# A nanobody interface with MoaC

## The starting design

The starting design is a 118-residue nanobody modelled against MoaC, the probable cyclic pyranopterin monophosphate synthase of Pyrobaculum aerophilum. All structures and effects on binding described here come from computation rather than experiment. Residues are numbered sequentially along each chain, not by an antibody scheme.

Target: MIVDISKKPDVFRYARASANADVKKCNTAVAAKAATVASRYLPFLHPLPLSATAWCKDGKFYVEGIAHWQTGVEMDVLFGVLVGLLGSGAVKIENLRVEIKQKQTTPPIIENVNTSEAPITREGDLVASAYGRMKVVNLDIVKNPVEKGHPIYAAQTAAALNAKRLCELLGGPCPSVQHFKIEIITSDSVEVRTFIKARDITPAPEALFSAGVALLTIWDMIKKYEKDENGQYPYTYISELHLD

Starting nanobody: EVQLVESGGGLVQPGGSLTLSCAASGFTFSEYDLAWYRQAPGKKRELVAAIYSGGSTLYMDSVKGRFTISRDNAKNSVYLQMNSLRAEDTAVYYCARDSGYEEYFDYWGQGTLVTVSS

Predicted starting complex, target first:
């Protein structure tokens, strides 16, 4: 279920997300674009008119966004970081988190930074597997239906659909997916494994993307219970996301 | 002004029962989701149970089958019936209301202490 926001007022919504990754060149243009269309990929996000900026510094990749709208923008900027890092060639991502989210009556100023990207050449194995782990406060909620649906079943569906859609965001040649499998386990955290077979080009970015989308879908469905009294996420983040 | 006032805490023996109450004022009670949280000494605050404006309920596994959340919209009150109490249920229990628009709980009561001890 997409939550009914018909009575919510417009206010300026700001968020900044980050992750650690070792990449040679940051694809900030892909990250900013991805943030603006995140609601097309994360199934329970409301569409909104997002302005987004991305940059990297000291081994971290950042996306920040602003909208004058009815909903917060933290999930959109998290998605932007994920896609931006995949568009930068990352194979290991750590500590994907919301650094801050705010609402305010006056527009914040965000820096507009753009880069160009060369098409990605995909060489490698036609079978790929990825692992992701997300820290949450309320693990039991993940295992049970919430009013909006079941977080794990929704994540499995969102991941399967998105395994075929990363190249819409990155451009270049697209893998022809021949098989997709996902496992989600709740231990002391939420853990995901994805497995993809493709015909002609490596699906390694898609394995990472689908695992990340699964975790972000769960996060979005449980976020009401993960936020503290100030609306922040001090304990909720994707601690690791990497190829096997 | 939004207010949430908890009551009904106390000392109880293992296997005993208590009912917690939360009286609410300053908002249209029937339109909001309510929750009970608890915080044990040295631990972070954790969800116990929630009740949605539509009446659906959510329970953490540690309390499922033992605790019941309910609401009375006519009395602007939410309740937590706690049965088969255990030592690990000892905590300060907080009533919380969602923000309505922000999808988090931003209004909290002052809490009521529940001690389960021989």
């Amino acid at each position: 279920m997409i939550v009914d926001i018909s009575k919510k007022p417009d206010v300026f919504r700001y968020a900044r997300a980050s992750a650690n990754a070792d990449v040679k060149k940051c694809n900030t243009a892909v990250a900013a674009k991805a943030a603006t269309v995140a609601s097309r990929y994360l199934p329970f996000l409301h569409p909104l008119p997002l302005s987004a900026t991305a940059w990297c510094k000291d081994g971290k990749f950042y996306v920040e966004g602003i909208a004058h709208w009815q909903t917060g923008v933290e999930m959109d900027v998290l998605f932007g970081v994920l896609v931006g890092l995949l568009g930068s060639g990352a194979v290991k991502i750590e500590n994907l988190r919301v650094e801050i989210k705010q609402k305010q009556t006056t527009p914040p100023i965000i820096e507009n930074v753009n880069t160009s990207e060369a098409p990605i050449t995909r060489e490698g194995d036609l079978v790929a597997s990825a692992y992701g782990r997300m820290k949450v406060v309320n693990l039991d909620i993940v295992k049970n239906p919430v009013e909006k649906g079941h977080p794990i079943y929704a994540a499995q569906t969102a991941a399967a659909l998105n395994a075929k859609r990363l190249c819409e965001l990155l451009g270049g040649p697209c893998p022809s997916v021949q098989h997709f499998k996902i496992e989600i386990i709740t231990s002391d955290s939420v853990e995901v494994r994805t497995f993809i077979k493709a015909r002609d080009i490596t699906p390694a970015p898609e394995a990472l993307f689908s695992a990340g989308v699964a975790l972000l879908t769960i996060w979005d469905m449980i976020k009401k219970y993960e936020k503290d009294e100030n609306g922040q996420y001090p304990y909720t983040y994707i601690s690791e996301l990497h190829l096997d | 002004e939004v207010q949430l006032v908890e009551s009904g805490g106390g000392l109880v023996q293992p296997g005993g029962s208590l009912t917690l109450s939360c009286a609410a004022s300053g908002f249209t009670f029937s339109e909001y989701d309510l929750a009970w949280y608890r915080q044990a000494p040295g631990k972070k605050r954790e969800l116990v149970a929630a009740i949605y404006s539509g009446g659906s309920t959510l329970y953490m596994d540690s309390v499922k089958g033992r605790f019941t959340i309910s609401r009375d919209n006519a009395k602007n009150s939410v309740y937590l019936q706690m049965n088969s109490l255990r030592a690990e249920d000892t905590a300060v229990y907080y009533c919380a209301r969602d923000s309505g628009y922000e999808e988090y709980f931003d209004y909290w009561g002052q809490g009521t202490l529940v001690t389960v001890s021989s």

The nanobody sits over the helical target residues Lys223, Lys224 and Tyr225 and nearby loops. Its Asp33 (CDR1) and Asp98 (CDR3) form salt bridges with Lys224, while its Leu47, Tyr52, Leu58 and Phe105 surround Tyr225. CDR3 extends across further basic residues, and the framework rests against target Asp140 and Ile141. Each step mutates the parent, the best design so far.

## The CDR3 acids and CDR2

Step 1 combines Gly100Pro, Glu102Asp and Glu103Tyr, and slightly underperforms the starting design in silico. Tyr103 lies against target Lys148 and Lys223 but cannot form the glutamate's salt bridges to them. Asp102 keeps the bridge to target Arg13 and loses Lys103, while Pro100 only grazes target Lys8. Lost charge pairing is the likely cost.

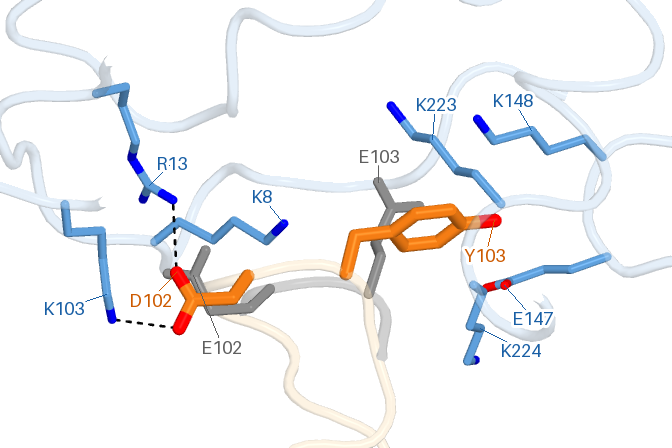
Glu103Tyr and Glu102Asp near target Arg13, Lys103, Lys148 and Lys223, with old side chains gray, new ones orange and target residues blue. Throughout, dashed lines are the polar contacts of just the one model drawn; the text follows the consensus of the predictions, so the two can differ.

Step 2, Ala50Gly with Glu102Asp, leaves predicted binding about the same, and the parent stands. Glycine gives up a marginal contact with target Tyr225. Asp102 here preserves the salt bridges to target Arg13 and Lys103, suggesting that the shorter acid suffices.

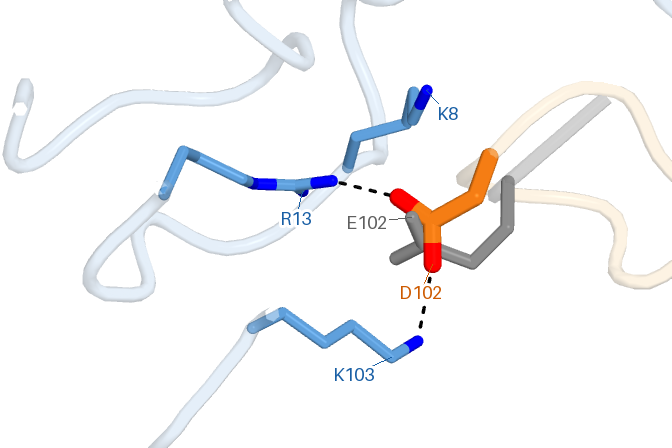
Glu102Asp beside target Lys8, Arg13 and Lys103.

In step 3, Leu58Tyr and Glu102Asp are predicted to strengthen binding, and both are carried forward. Tyr58 leaves target Tyr225 to lie against Ile141 and Asn144, hydrogen bonding to the Ile141 backbone. Asp102 adds a salt bridge to target Lys8, and binder Tyr37 gains a hydrogen bond to the Tyr225 backbone. Either mutation could be responsible.

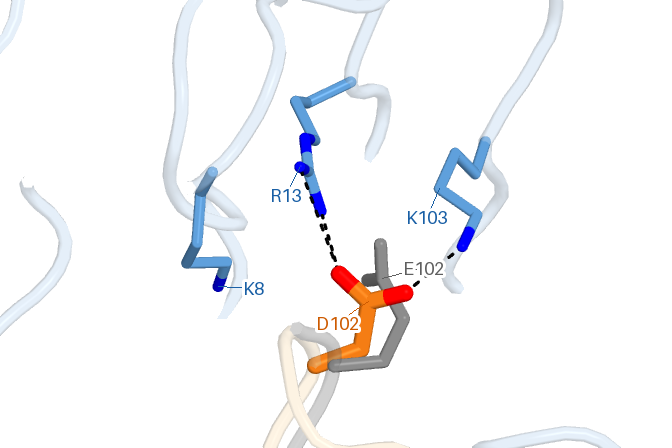
Glu102Asp with target Lys8, Arg13 and Lys103.

Step 4 introduces Tyr58Leu and Gly100Pro, which roughly match the parent in silico and are not kept. Leu58 trades the hydrogen bond for nonpolar contact with target Tyr225, and Pro100 brushes target Lys8 and Pro9. This variant differs from the poorer one of step 1 only in retaining Glu103, which implicates Glu103Tyr in that earlier loss.

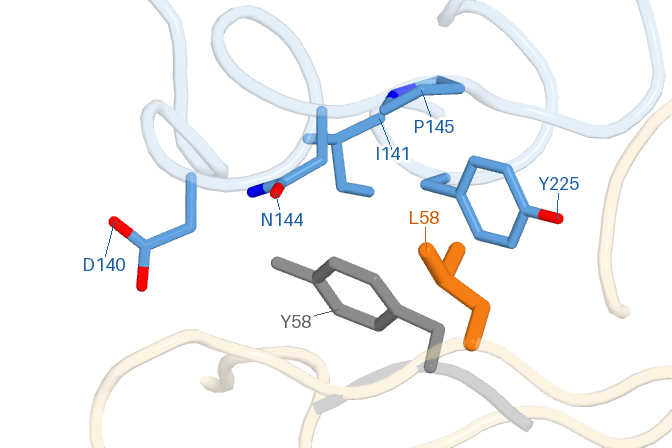
Tyr58Leu among target Ile141, Asn144 and Tyr225.

## Around target Lys224 and Lys227

Asp33Gln, Tyr58Arg and Tyr104Glu, made together in step 5, are predicted to weaken binding. Gln33 reduces a salt bridge with target Lys224 to a hydrogen bond, and Arg58 bonds to the backbone of target Pro145 instead of Ile141. Glu104 pairs with target Lys103 and Lys227 but loses the ring's contacts with Glu229 and Gly231. Binder Glu103 also loses its bridge to Lys223. The new charge pairs apparently fail to compensate, though no single mutation can be blamed.

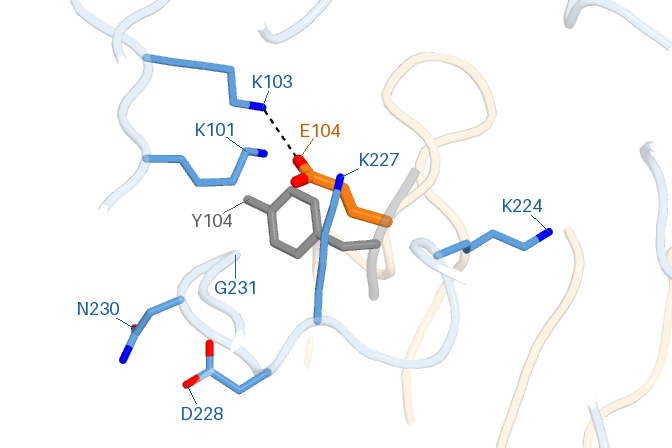
Tyr104Glu near target Lys103, Lys227 and Gly231.

Step 6 pairs Asp98Gln with Tyr104Lys and is predicted to diminish binding greatly. The variant cannot be placed reliably on the target, so its contacts are unknown. In the parent, Asp98 pairs with target Lys224 and Tyr104 lies along target Lys227, Glu229 and Gly231. Removing an acid while adding a lysine plausibly suits this basic surface poorly.

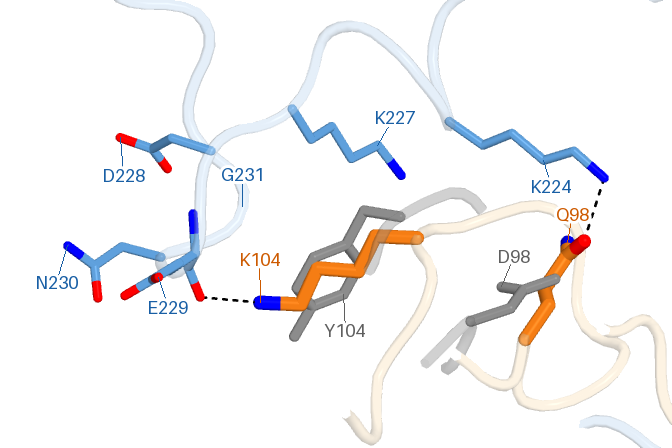
Asp98Gln and Tyr104Lys with target Lys224, Lys227 and Glu229.

With Tyr58Leu, Asp98Glu and Gly100Pro, step 7 outperforms the parent in silico and replaces it. Leu58 returns to target Tyr225, Pro100 again skims Lys8 and Pro9, and binder Glu31 gains a salt bridge to target Lys7. Only Asp98Glu separates this design from step 4, so the longer acid appears to supply the gain. Both acids pair with Lys224, however, and the local contacts do not explain the preference.

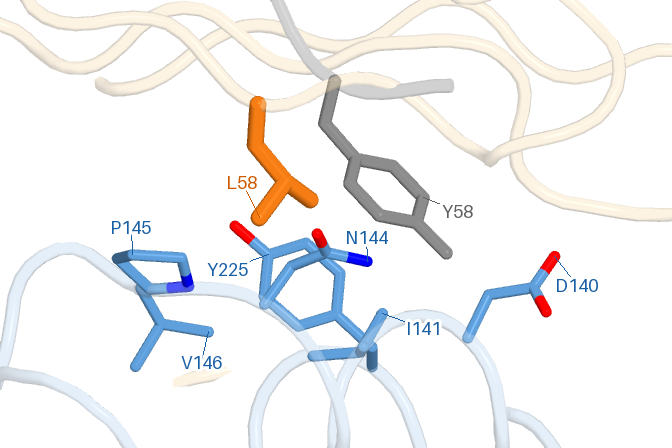
Tyr58Leu beside target Ile141, Pro145 and Tyr225.

Step 8, Glu98Asp with Ser99Asn, is predicted to weaken binding. Asp98 retains the salt bridge to target Lys224 but fits against it less closely, and the bridge from binder Glu31 to Lys7 disappears. Asn99 adds only a glancing contact with target Lys103, where serine had none, seemingly too little to offset these losses.

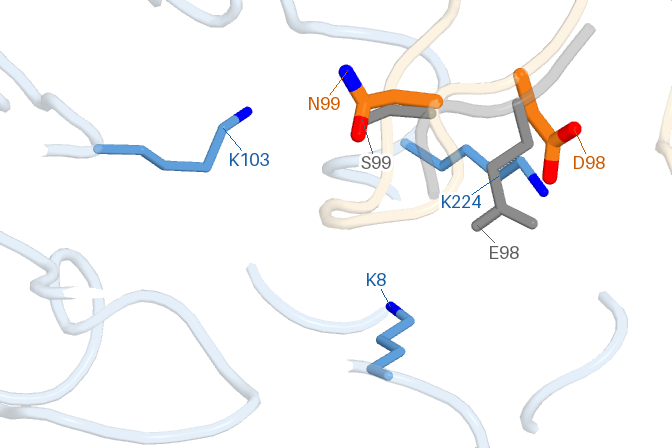
Glu98Asp and Ser99Asn near target Lys8, Lys103 and Lys224.

## The target segment from Asp140 to Glu147

Step 9 makes Ser56Tyr, Glu98Asp and Tyr107Ser, with essentially no change in predicted binding, so the parent remains. Unlike serine, Tyr56 reaches the target, hydrogen bonding to the Pro145 backbone and resting on Val146 and Glu147. Asp98 still pairs with Lys224, and position 107 makes no lasting contact in either form. The added contacts may balance the shortened acid.

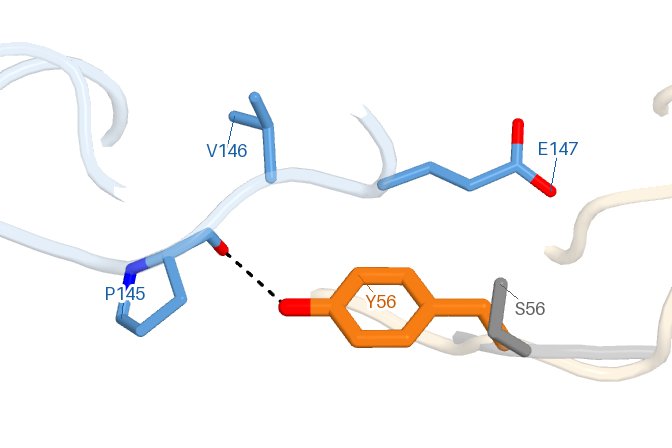
Ser56Tyr beside target Pro145, Val146 and Glu147.

Ala50Gly, Met60Ala and Glu98Asp, in step 10, are likewise neutral in silico and are set aside. Gly50 loses target Tyr225, Ala60 keeps target Asp140 but loses Ile141, and Asp98 holds its salt bridge. Hydrogen bonds gained by binder Tyr37 and Leu47, to target Tyr225 and Asn138 respectively, may make up for the reduced nonpolar contact.

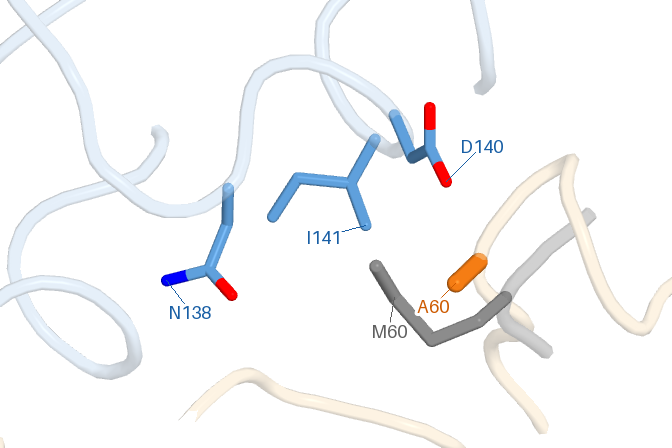
Met60Ala near target Asn138, Asp140 and Ile141.

Step 11 applies Ser56Tyr and Glu98Asp and is predicted to diminish binding slightly. Tyr56 engages the same target loop as in step 9, while Asp98 pairs with Lys224 less snugly than the glutamate. Extra contacts at position 56 thus do not guarantee a net gain.

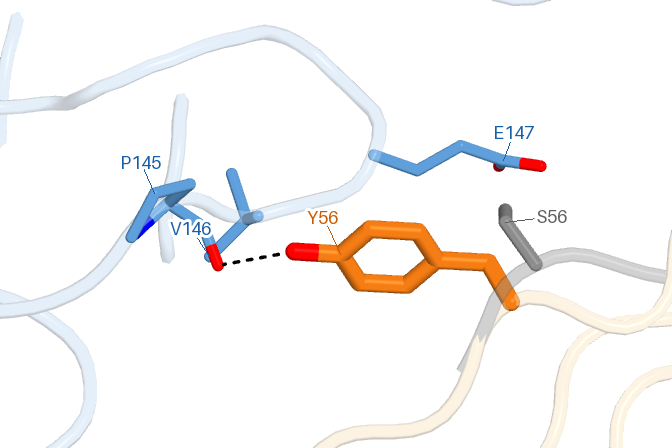
Ser56Tyr with target Pro145, Val146 and Glu147.

## CDR1 and binder position 56

In step 12, Tyr32His, Ser56Tyr and Glu98Asp are predicted to boost binding slightly, and all three pass into the parent. Comparison with step 11 isolates Tyr32His as helpful, although neither residue at that position holds a target contact. The effect is probably indirect: binder Asp33 and Tyr52 now press against Lys224 alongside Asp98, and Asp33 no longer lies near the like-charged target Glu147. Tyr56 makes the same loop contacts as in step 11.

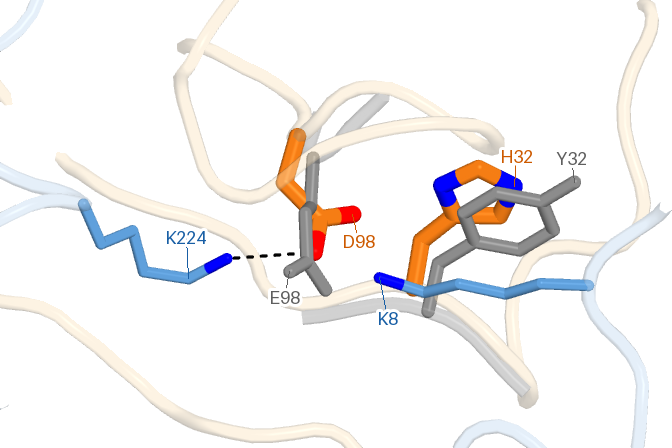
Glu98Asp and Tyr32His with target Lys8 and Lys224.

Step 13, Tyr56Trp with Tyr107Ser, performs about as well as the parent in silico and is not adopted. Trp56 retains none of the tyrosine's steady contacts, and Ser107 stays out of the interface. Binder Tyr52 shifts its contact from target Lys224 to Tyr225, and Met60 reaches target Asn138. The contacts at position 56 therefore seem dispensable.

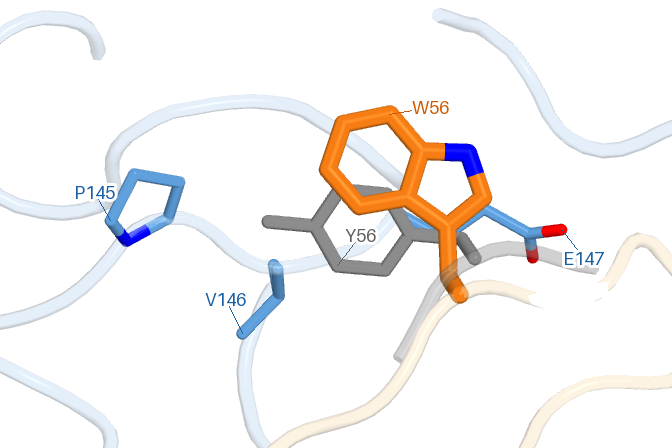
Tyr56Trp with target Pro145, Val146 and Glu147.

Step 14 combines His32Asn, Tyr56Trp and Tyr107Ser, and underperforms the parent in silico. Trp56 this time lies along target Pro145, Val146 and Glu147, without the tyrosine's hydrogen bond. The only sequence difference from step 13 is Asn32, which has no stable target contact. Its neighbour Asp33 again approaches Glu147, consistent with position 32 influencing that repulsion.

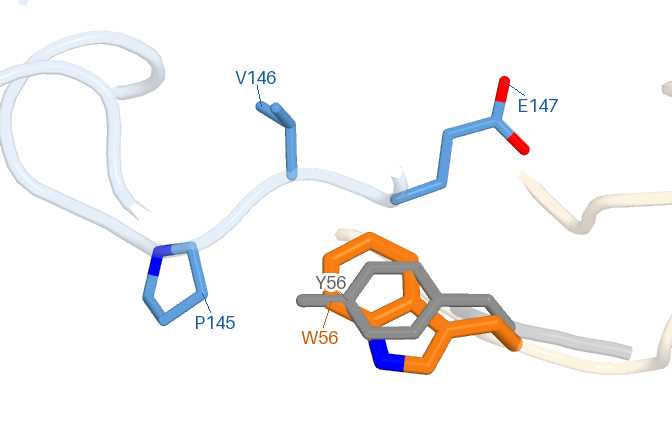
Tyr56Trp beside the target loop of Pro145, Val146 and Glu147.

## The interface as a whole

The best design comes from step 12 and carries Tyr32His, Ser56Tyr, Gly100Pro and Glu102Asp. It far outperforms the starting nanobody in silico, although its interface is modelled with only moderate confidence.

Final nanobody: EVQLVESGGGLVQPGGSLTLSCAASGFTFSEHDLAWYRQAPGKKRELVAAIYSGGYTLYMDSVKGRFTISRDNAKNSVYLQMNSLRAEDTAVYYCARDSPYDEYFDYWGQGTLVTVSS

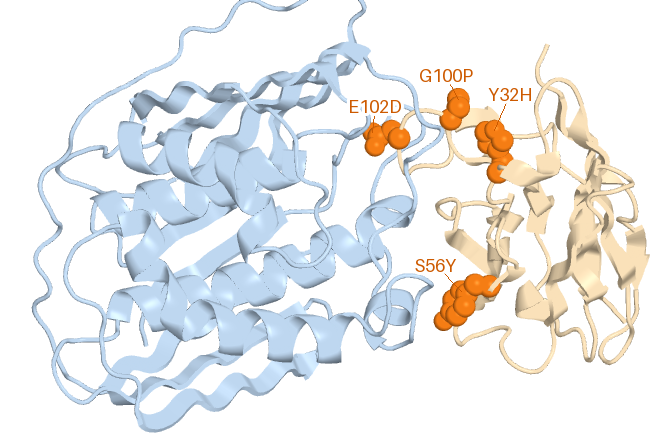
The final complex, with the target pale blue, the binder pale orange and side chains that differ from the start as orange spheres.

The predictions favor a binder that meets this target's lysines with acids. Binder Asp33 and an acid at 98 hold target Lys224, and Glu103 bridges target Lys148 and Lys223. Asp102 finds varying basic partners, target Lys101 and Lys227 in the best design. Glutamate at 98 is preferred alongside Tyr32, while aspartate serves well with His32, a residue that appears to act without touching the target.

Nonpolar and aromatic side chains complete the modelled interface. Binder Leu47, Tyr52, Leu58 and Phe105 enclose target Tyr225, and Tyr104 covers the loop from Lys227 to Gly231. Position 58 accepts leucine or tyrosine, and positions 50, 56, 60 and 107 appear tolerant of the changes tried. The predictions disfavor tyrosine at 103, asparagine in place of His32, and combinations that neutralize an acid facing Lys224 while replacing Tyr104 with a charged residue, above all Asp98Gln with Tyr104Lys.